The target is a bacterial four-helix bundle protein, or possibly one domain of it. The binding site combines a hydrophobic patch on its helices with nearby polar and charged side chains and a loop bearing a phenylalanine.

Target sequence: MKQQPYHKILAWQEANKFVIEVYRKTELFPKQEMFGITSQLRRAALSIPANIVEGRAKQSQKDFVRYLNIAEGSSKECAFFLEISHSLGFLDEKTYDFLEDIRTRADFLLRKYKQSITSPE

The starting design is a 91-residue minibinder: GLKETKKEINKKLSEVLEKLKPLIKDKKYKKLYDQLISFKNTVKKLKNKKILRMYVDKTIAALRMDGKALGVDPDLVEQAAEVQEIAKDVN

Modelled complex:
Amino acid sequence: MKQQPYHKILAWQEANKFVIEVYRKTELFPKQEMFGITSQLRRAALSIPANIVEGRAKQSQKDFVRYLNIAEGSSKECAFFLEISHSLGFLDEKTYDFLEDIRTRADFLLRKYKQSITSPE
Amino acid sequence: GLKETKKEINKKLSEVLEKLKPLIKDKKYKKLYDQLISFKNTVKKLKNKKILRMYVDKTIAALRMDGKALGVDPDLVEQAAEVQEIAKDVN
Repeated sequence: MKQQPYHKILAWQEANKFVIEVYRKTELFPKQEMFGITSQLRRAALSIPANIVEGRAKQSQKDFVRYLNIAEGSSKECAFFLEISHSLGFLDEKTYDFLEDIRTRADFLLRKYKQSITSPE
Repeated sequence: GLKETKKEINKKLSEVLEKLKPLIKDKKYKKLYDQLISFKNTVKKLKNKKILRMYVDKTIAALRMDGKALGVDPDLVEQAAEVQEIAKDVN
């Protein structure tokens, strides 16, 4: 399988792992949520790595950072829907903590990636 | 309060659901119908007024986006969106 340039980006790697785990852990959500909370959480999760990839394709650093800010916003939206999913009993405490650990690590790496772009060493 | 606000939201969503019932043989309206059922069921279970307001806002944004992409009657989506004003009063 051919490697893509963004596969080396740590923030992308962790965000991609988060997406995969969100899909796996939401498979058992009630079927009526397929177009409700399940759809909203999955869409927000997919947006994180997608905006990293899209931003990297931009010509200007300003546009690149804008897309990384969108990715950070999507991470916060995931936090909101994970909390609701836990409150409604769709996620037990262990699964909620597992997903939040990945999301927060991805969020940390995303902030560091953005800093590396805006603050040359 | 929260209980009364949730009752008003559920009443409004039920009104839109009744308008959708004769249309659900069409897949796009079946999808909208199912989204509103999920919306209504979740609202009944929420116990926090800030969470309720945020959930309503995000769900209406999703309904508008999905409704536009599917080509459903925008008036039906905007009738459901009236719940955003109801949710603002919950404080």

All structures are modelled, and computation rather than measurement decides whether a mutation strengthens, weakens or maintains binding.

Two binder helices form the starting interface. On helix 2, K31 and Q35 rest against the target's loop residue F35, S38 hydrogen-bonds to target E33, and K45 lies against target L88. On helix 3, I51, M54, Y55 and K58 cover the target's hydrophobic patch of F80, F81 and I84. Further along, T59 and A62 meet target Q40, while M65 and D66 meet target R43. Each trial mutates the current lead, which at first is this starting binder.

What happens with S38->M/K58->R, one mutation on each interface helix? The design ranks much lower. Binder S38 normally hydrogen-bonds to target E33, and binder K58 lies across target E77, F80 and F81. The mutant has no reliably modelled position on the target. Either larger side chain may crowd the interface, but their effects cannot be separated.

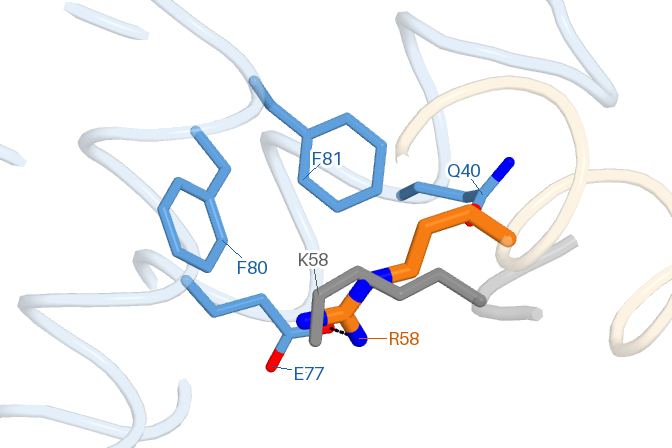
Binder K58->R is shown with the old side chain in gray, the new one in orange, and target Q40, E77, F80 and F81 in blue. In every panel, a dashed line is a polar contact in that particular model; only those that persist from model to model count as bonds in the text.

How does K45->R on helix 2 fare? It is predicted to be harmless, ranking about the same, and is not kept. Arginine preserves the lysine's contact with target L88 and adds a hydrogen bond to that residue's backbone. An extra hydrogen bond need not bring a gain, perhaps because it only replaces bonds to water.

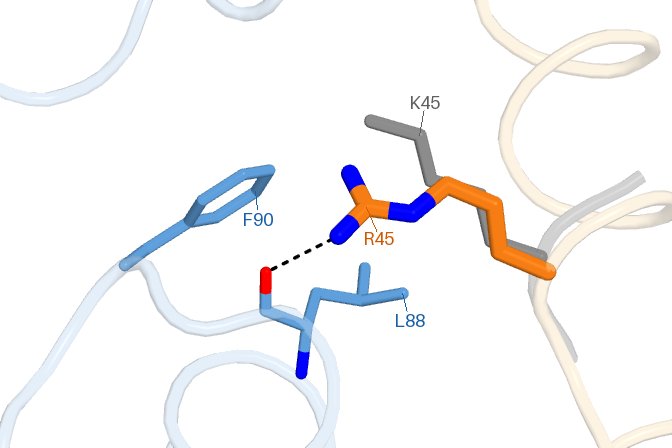
Binder K45->R is shown beside target L88 and F90.

What comes of K31->Q/M65->R, on helices 2 and 3? The pair is predicted to be helpful and becomes the current lead. Binder Q31 rests on target F35, as the lysine does. Binder R65 keeps the methionine's contact with target R43 but brings two positive charges close together. These contacts do not explain the gain, and neither mutation can be credited alone.

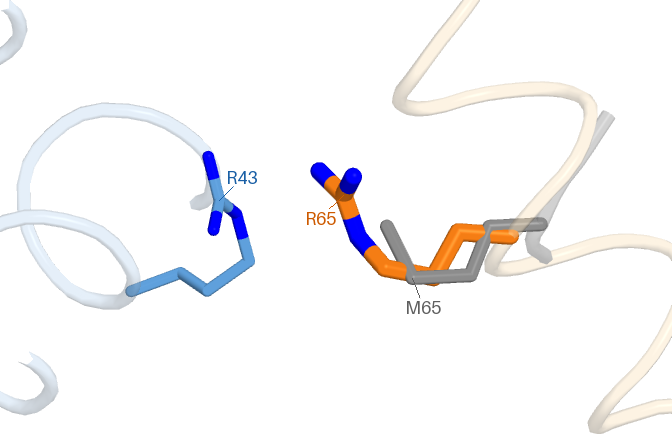
Binder M65->R is shown with target R43.

What does Q31->F on helix 2 do? It is predicted to be very harmful, so Q31 stays. The glutamine lies against target F35, where a second aromatic ring might seem a natural partner, yet the mutant cannot be placed on the target with confidence. A rigid, bulky ring may fit this spot poorly.

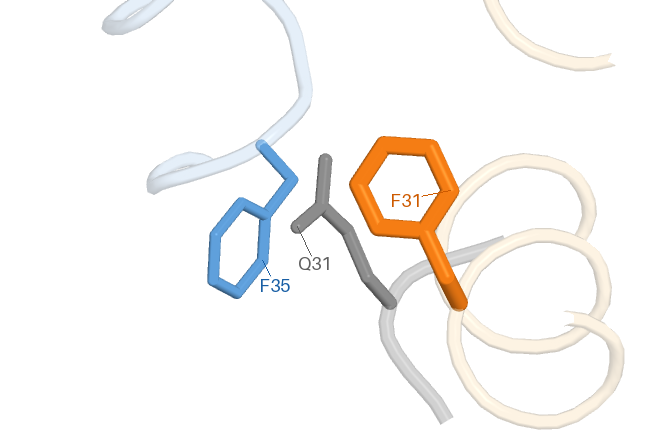
Binder Q31->F is shown with target F35.

Does D89->N on helix 4 change the ranking? The design ranks about level, and the current lead stands. Neither aspartate nor asparagine makes a lasting contact with the target here, which probably explains why removing the charge matters so little.

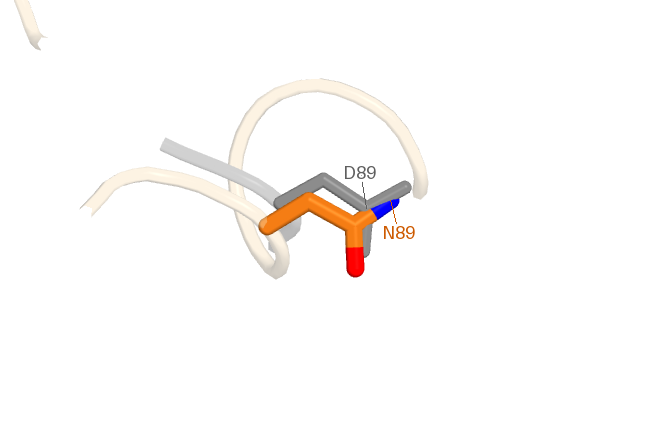
Binder D89->N is shown with no target residue near enough to draw.

What is the effect of Y55->F/A62->L, both on helix 3? The design ranks far lower and is dropped. In the current lead, Y55 sits on target F80, F81 and I84, and A62 sits against target Q40. No dependable complex emerges for the mutant. Losing the tyrosine hydroxyl could be responsible, as could forcing leucine into a space that suits alanine.

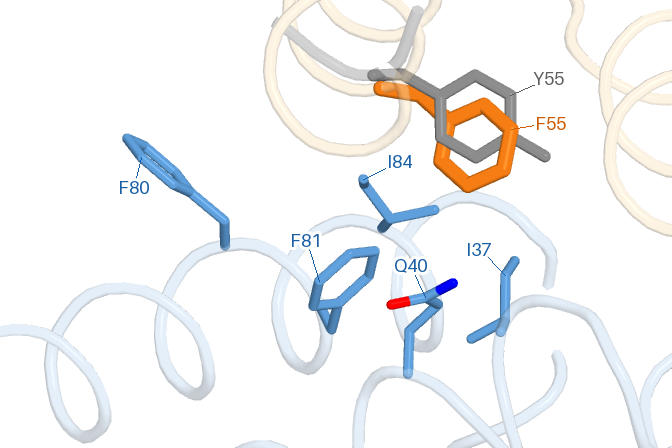
Binder Y55->F is shown among target I37, Q40, F80, F81 and I84.

Where does D34->W/R65->L, on helices 2 and 3, rank? It ranks about the same and is not carried forward. Binder W34 only grazes target Q32, like the aspartate it replaces, while binder L65 loses touch with target R43. Giving up that contact may be offset by relief from charge repulsion.

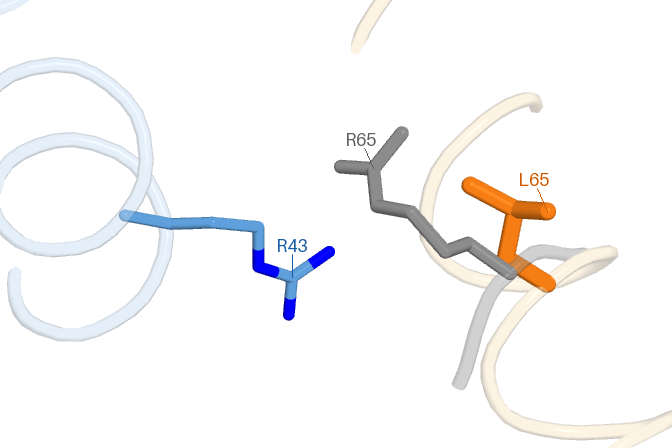
Binder R65->L is shown with target R43.

And D34->P, at the same helix 2 position? It is predicted to be harmful, so D34 remains. Proline trades a glancing contact with target Q32 for packing against target F35, but binder Q35 loses a hydrogen bond that it makes to the F35 backbone in the current lead. Proline lacks the backbone NH that helices rely on, so local distortion is a plausible cause.

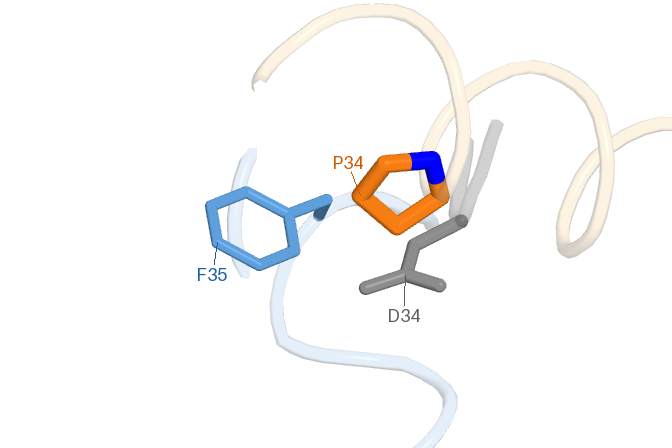
Binder D34->P is shown with target F35.

What follows from T42->W/R65->E, on helices 2 and 3? The design ranks much lower and is set aside. Binder T42 lightly brushes target E33, I37 and L88, and binder R65 lies against target R43. The mutant's placement is too uncertain to read contacts from. Glutamate should complement R43, so suspicion falls on the bulk of tryptophan, though this trial does not isolate it.

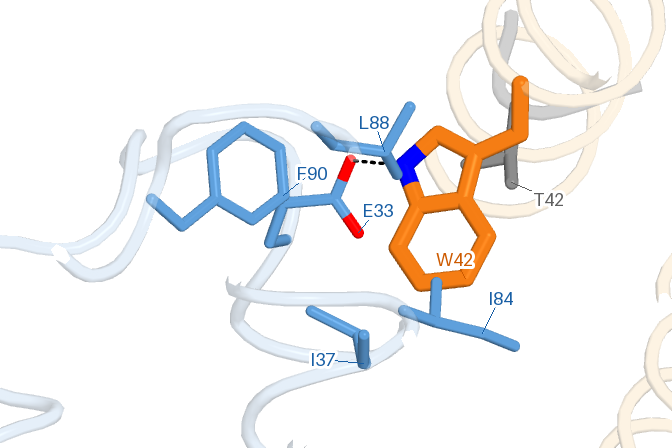
Binder T42->W is shown among target E33, I37, I84, L88 and F90.

How does the design respond to D34->Y/K58->D, on helices 2 and 3? The pair is predicted to be very harmful and is discarded. Binder D34 hardly reaches target Q32, whereas binder K58 lies along target E77 and F81. The mutant yields no trustworthy complex. Aspartate at 58 removes a long carbon chain and would put negative charge near E77, a likely but unproven cause.

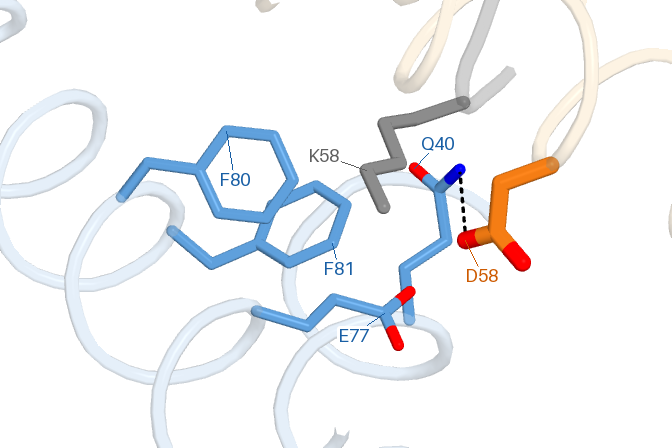
Binder K58->D is shown with target Q40, E77, F80 and F81.

What about Q31->E/R65->V, again on helices 2 and 3? It ranks far lower, leaving the current lead unchanged. Binder position 31 loses its steady contact with target F35, and position 65 loses its own with target R43. The hydrogen bond from binder Q35 to the F35 backbone also disappears, so both helices seem to loosen their hold.

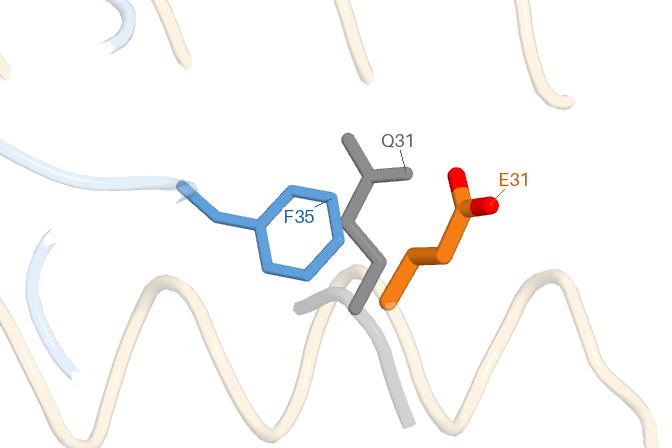
Binder Q31->E is shown with target F35.

What does I51->T on helix 3 bring? It ranks higher and becomes the current lead. Threonine touches target F80 and I84, just as isoleucine does. The gain belongs to this one mutation, but the contacts do not reveal why. A smaller, partly polar side chain may sit more comfortably on this part of the hydrophobic patch.

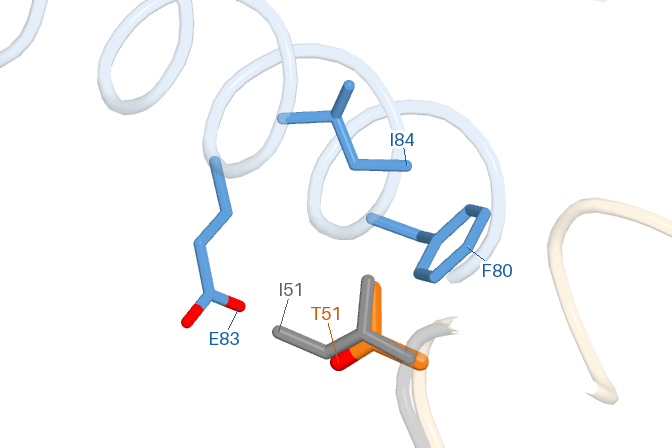
Binder I51->T is shown with target F80, E83 and I84.

How does Q31->L/Q35->G, on neighbouring turns of helix 2, compare? It is predicted to be very harmful and is not kept. Binder L31 still meets target F35. Binder G35, however, scarcely reaches that residue, giving up the glutamine's packing and its hydrogen bond to the target backbone. Glycine also tends to destabilize helices, which may add to the cost.

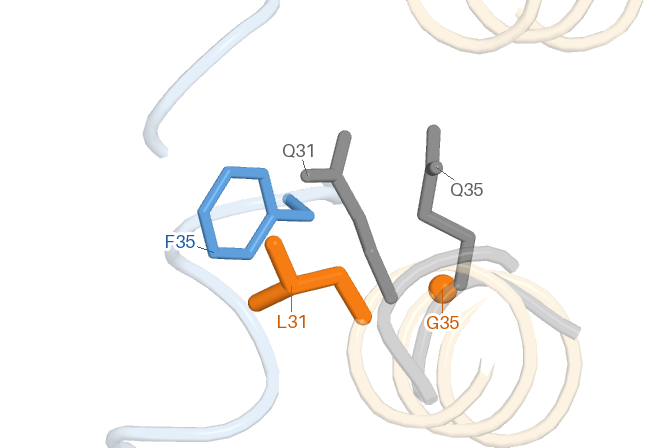
Binder Q31->L/Q35->G is shown with target F35.

What results from S38->N/R65->E, on helices 2 and 3? The pair is predicted to be harmless but no better, so the current lead stays. Binder N38 keeps the hydrogen bond to target E33, and also touches target Q32 and bonds to its backbone. Binder E65 replaces a like-charge pairing with a salt bridge to target R43.

Elsewhere, binder L46 gains contact with target I84, binder Y55 exchanges target F80 and F81 for I37, and binder T59 loses its hydrogen bond to target Q40. Gains and losses across the interface appear to cancel.

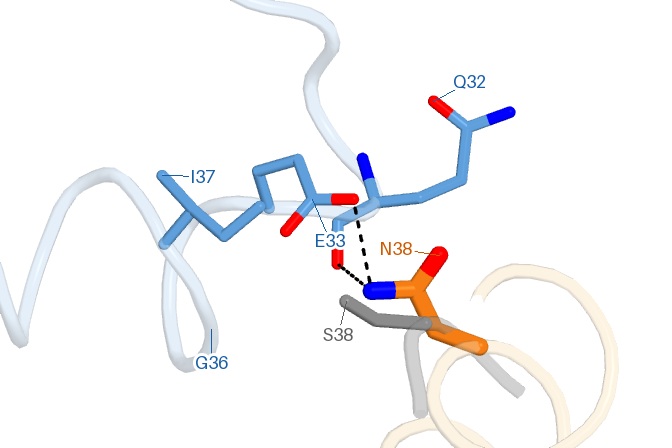
Binder S38->N is shown with target Q32, E33, G36 and I37.

Where does Q31->Y/Q35->E on helix 2 land? It ranks much lower and is dropped. Both new side chains still lie against target F35, and binder D34 joins them. However, binder position 35 loses its hydrogen bond to the F35 backbone, and binder R65 no longer rests on target R43. Glutamate lacks glutamine's amide donor, which may explain the missing bond, while the ring at 31 may carry a cost of its own.

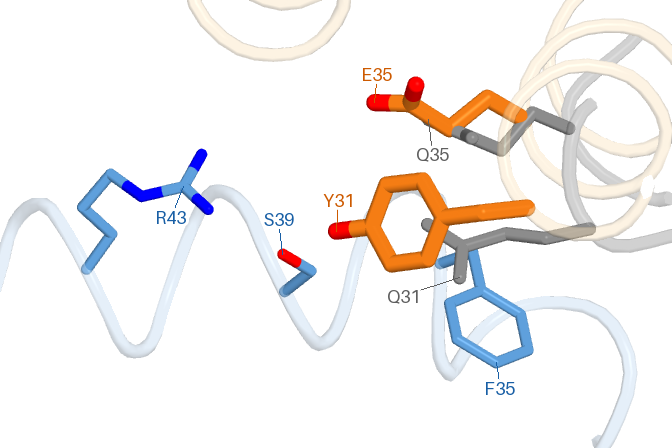
Binder Q31->Y/Q35->E is shown with target F35, S39 and R43.

What does T59->Q on helix 3 do? It is predicted to be very harmful, so T59 stays. Both side chains hydrogen-bond to target Q40, so the contacts leave the drop unexplained. Possibly the short threonine makes that bond at a spacing that better suits the rest of the interface.

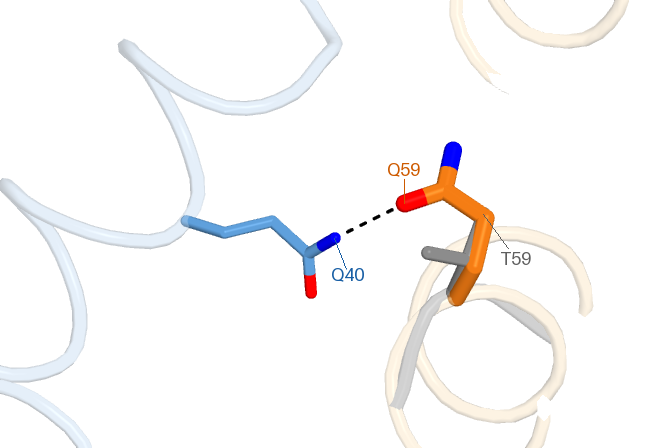
Binder T59->Q is shown with target Q40.

How does Q31->F fare now that the binder carries T51? It again ranks far lower and is rejected. This time the complex can be read: binder F31 and D34 touch target F35, binder S38 gains a hydrogen bond to the target Q32 backbone, and binder T42 gains one to target E33. These additions do not account for the fall, and they show that more contacts need not mean stronger predicted binding.

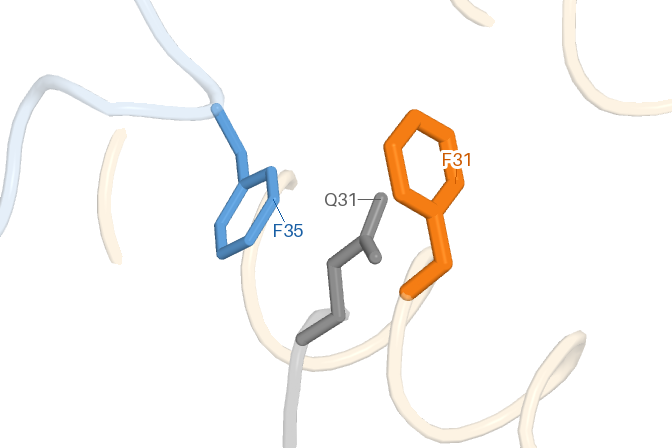
Binder Q31->F is shown next to target F35.

What happens with D34->L/K45->R, both on helix 2? The pair is predicted to be helpful and becomes the current lead. Where binder D34 only skims target Q32, L34 settles against target F35. Binder R45 keeps the contact with target L88 and adds a hydrogen bond to its backbone. Binder Q35 loses its bond to the F35 backbone, so that bond appears dispensable here.

Since K45->R alone is neutral in the starting design, leucine against the aromatic ring is the likelier source of the gain, though it is not tested alone.

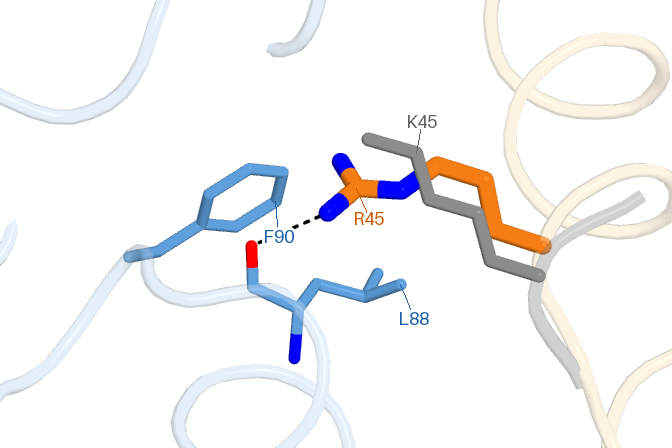
Binder K45->R is shown with target L88 and F90.

What is the effect of Q31->F/T42->V on helix 2? The design ranks lower and is not adopted. Binder F31 keeps the contact with target F35, and binder V42 sits against target I37 and L88, which threonine only brushes. Given its earlier results, F31 is the probable liability, and the value of V42 remains unknown.

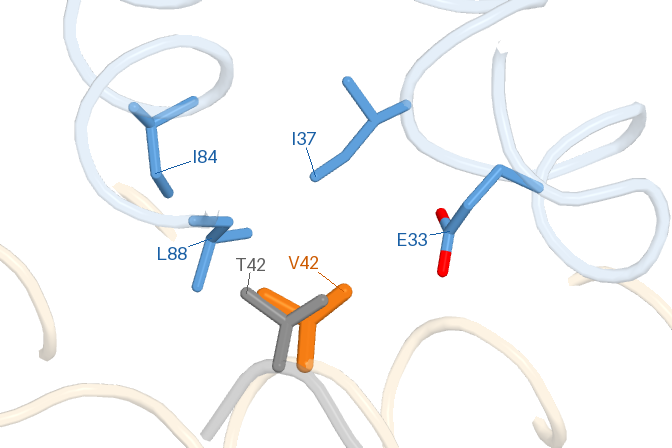
Binder T42->V is shown with target E33, I37, I84 and L88.

The best design overall carries K31->Q/D34->L/K45->R/I51->T/M65->R. It ranks far higher than the start, and its interface is predicted with confidence.

Final sequence: GLKETKKEINKKLSEVLEKLKPLIKDKKYKQLYLQLISFKNTVKRLKNKKTLRMYVDKTIAALRRDGKALGVDPDLVEQAAEVQEIAKDVN

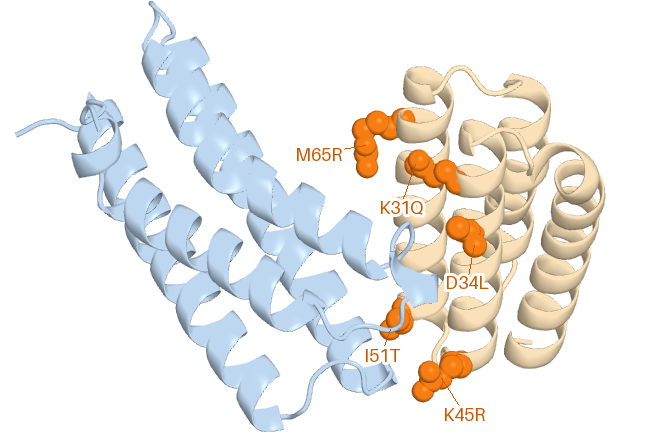
The whole final complex is shown with the target in pale blue, the binder in pale orange, and the side chains that differ from the start as orange spheres.

The predictions favor a binder that covers two hydrophobic features of this target. Around target F35, they favor binder Q31, L34 and Q35, a leucine flanked by neutral polar side chains. Over target F80, F81 and I84, they favor a small threonine at binder position 51 alongside the retained M54, Y55 and K58, whose long, positive side chain also reaches target E77.

Polar contacts complete the favored interface, with short hydroxyl side chains at binder 38 and 59 bonding to target E33 and Q40, and binder D66 pairing with target R43. Lysine or arginine serves at binder 45 beside target L88. Binder 65 ends as arginine, though leucine and glutamate are each tolerated in one pairing.

The predictions most clearly disfavor phenylalanine at binder 31, proline at 34 and glutamine at 59. Replacing Q35 or K58, or putting large hydrophobic side chains at 38, 42 or 62, also looks risky, although that evidence comes only from paired mutations.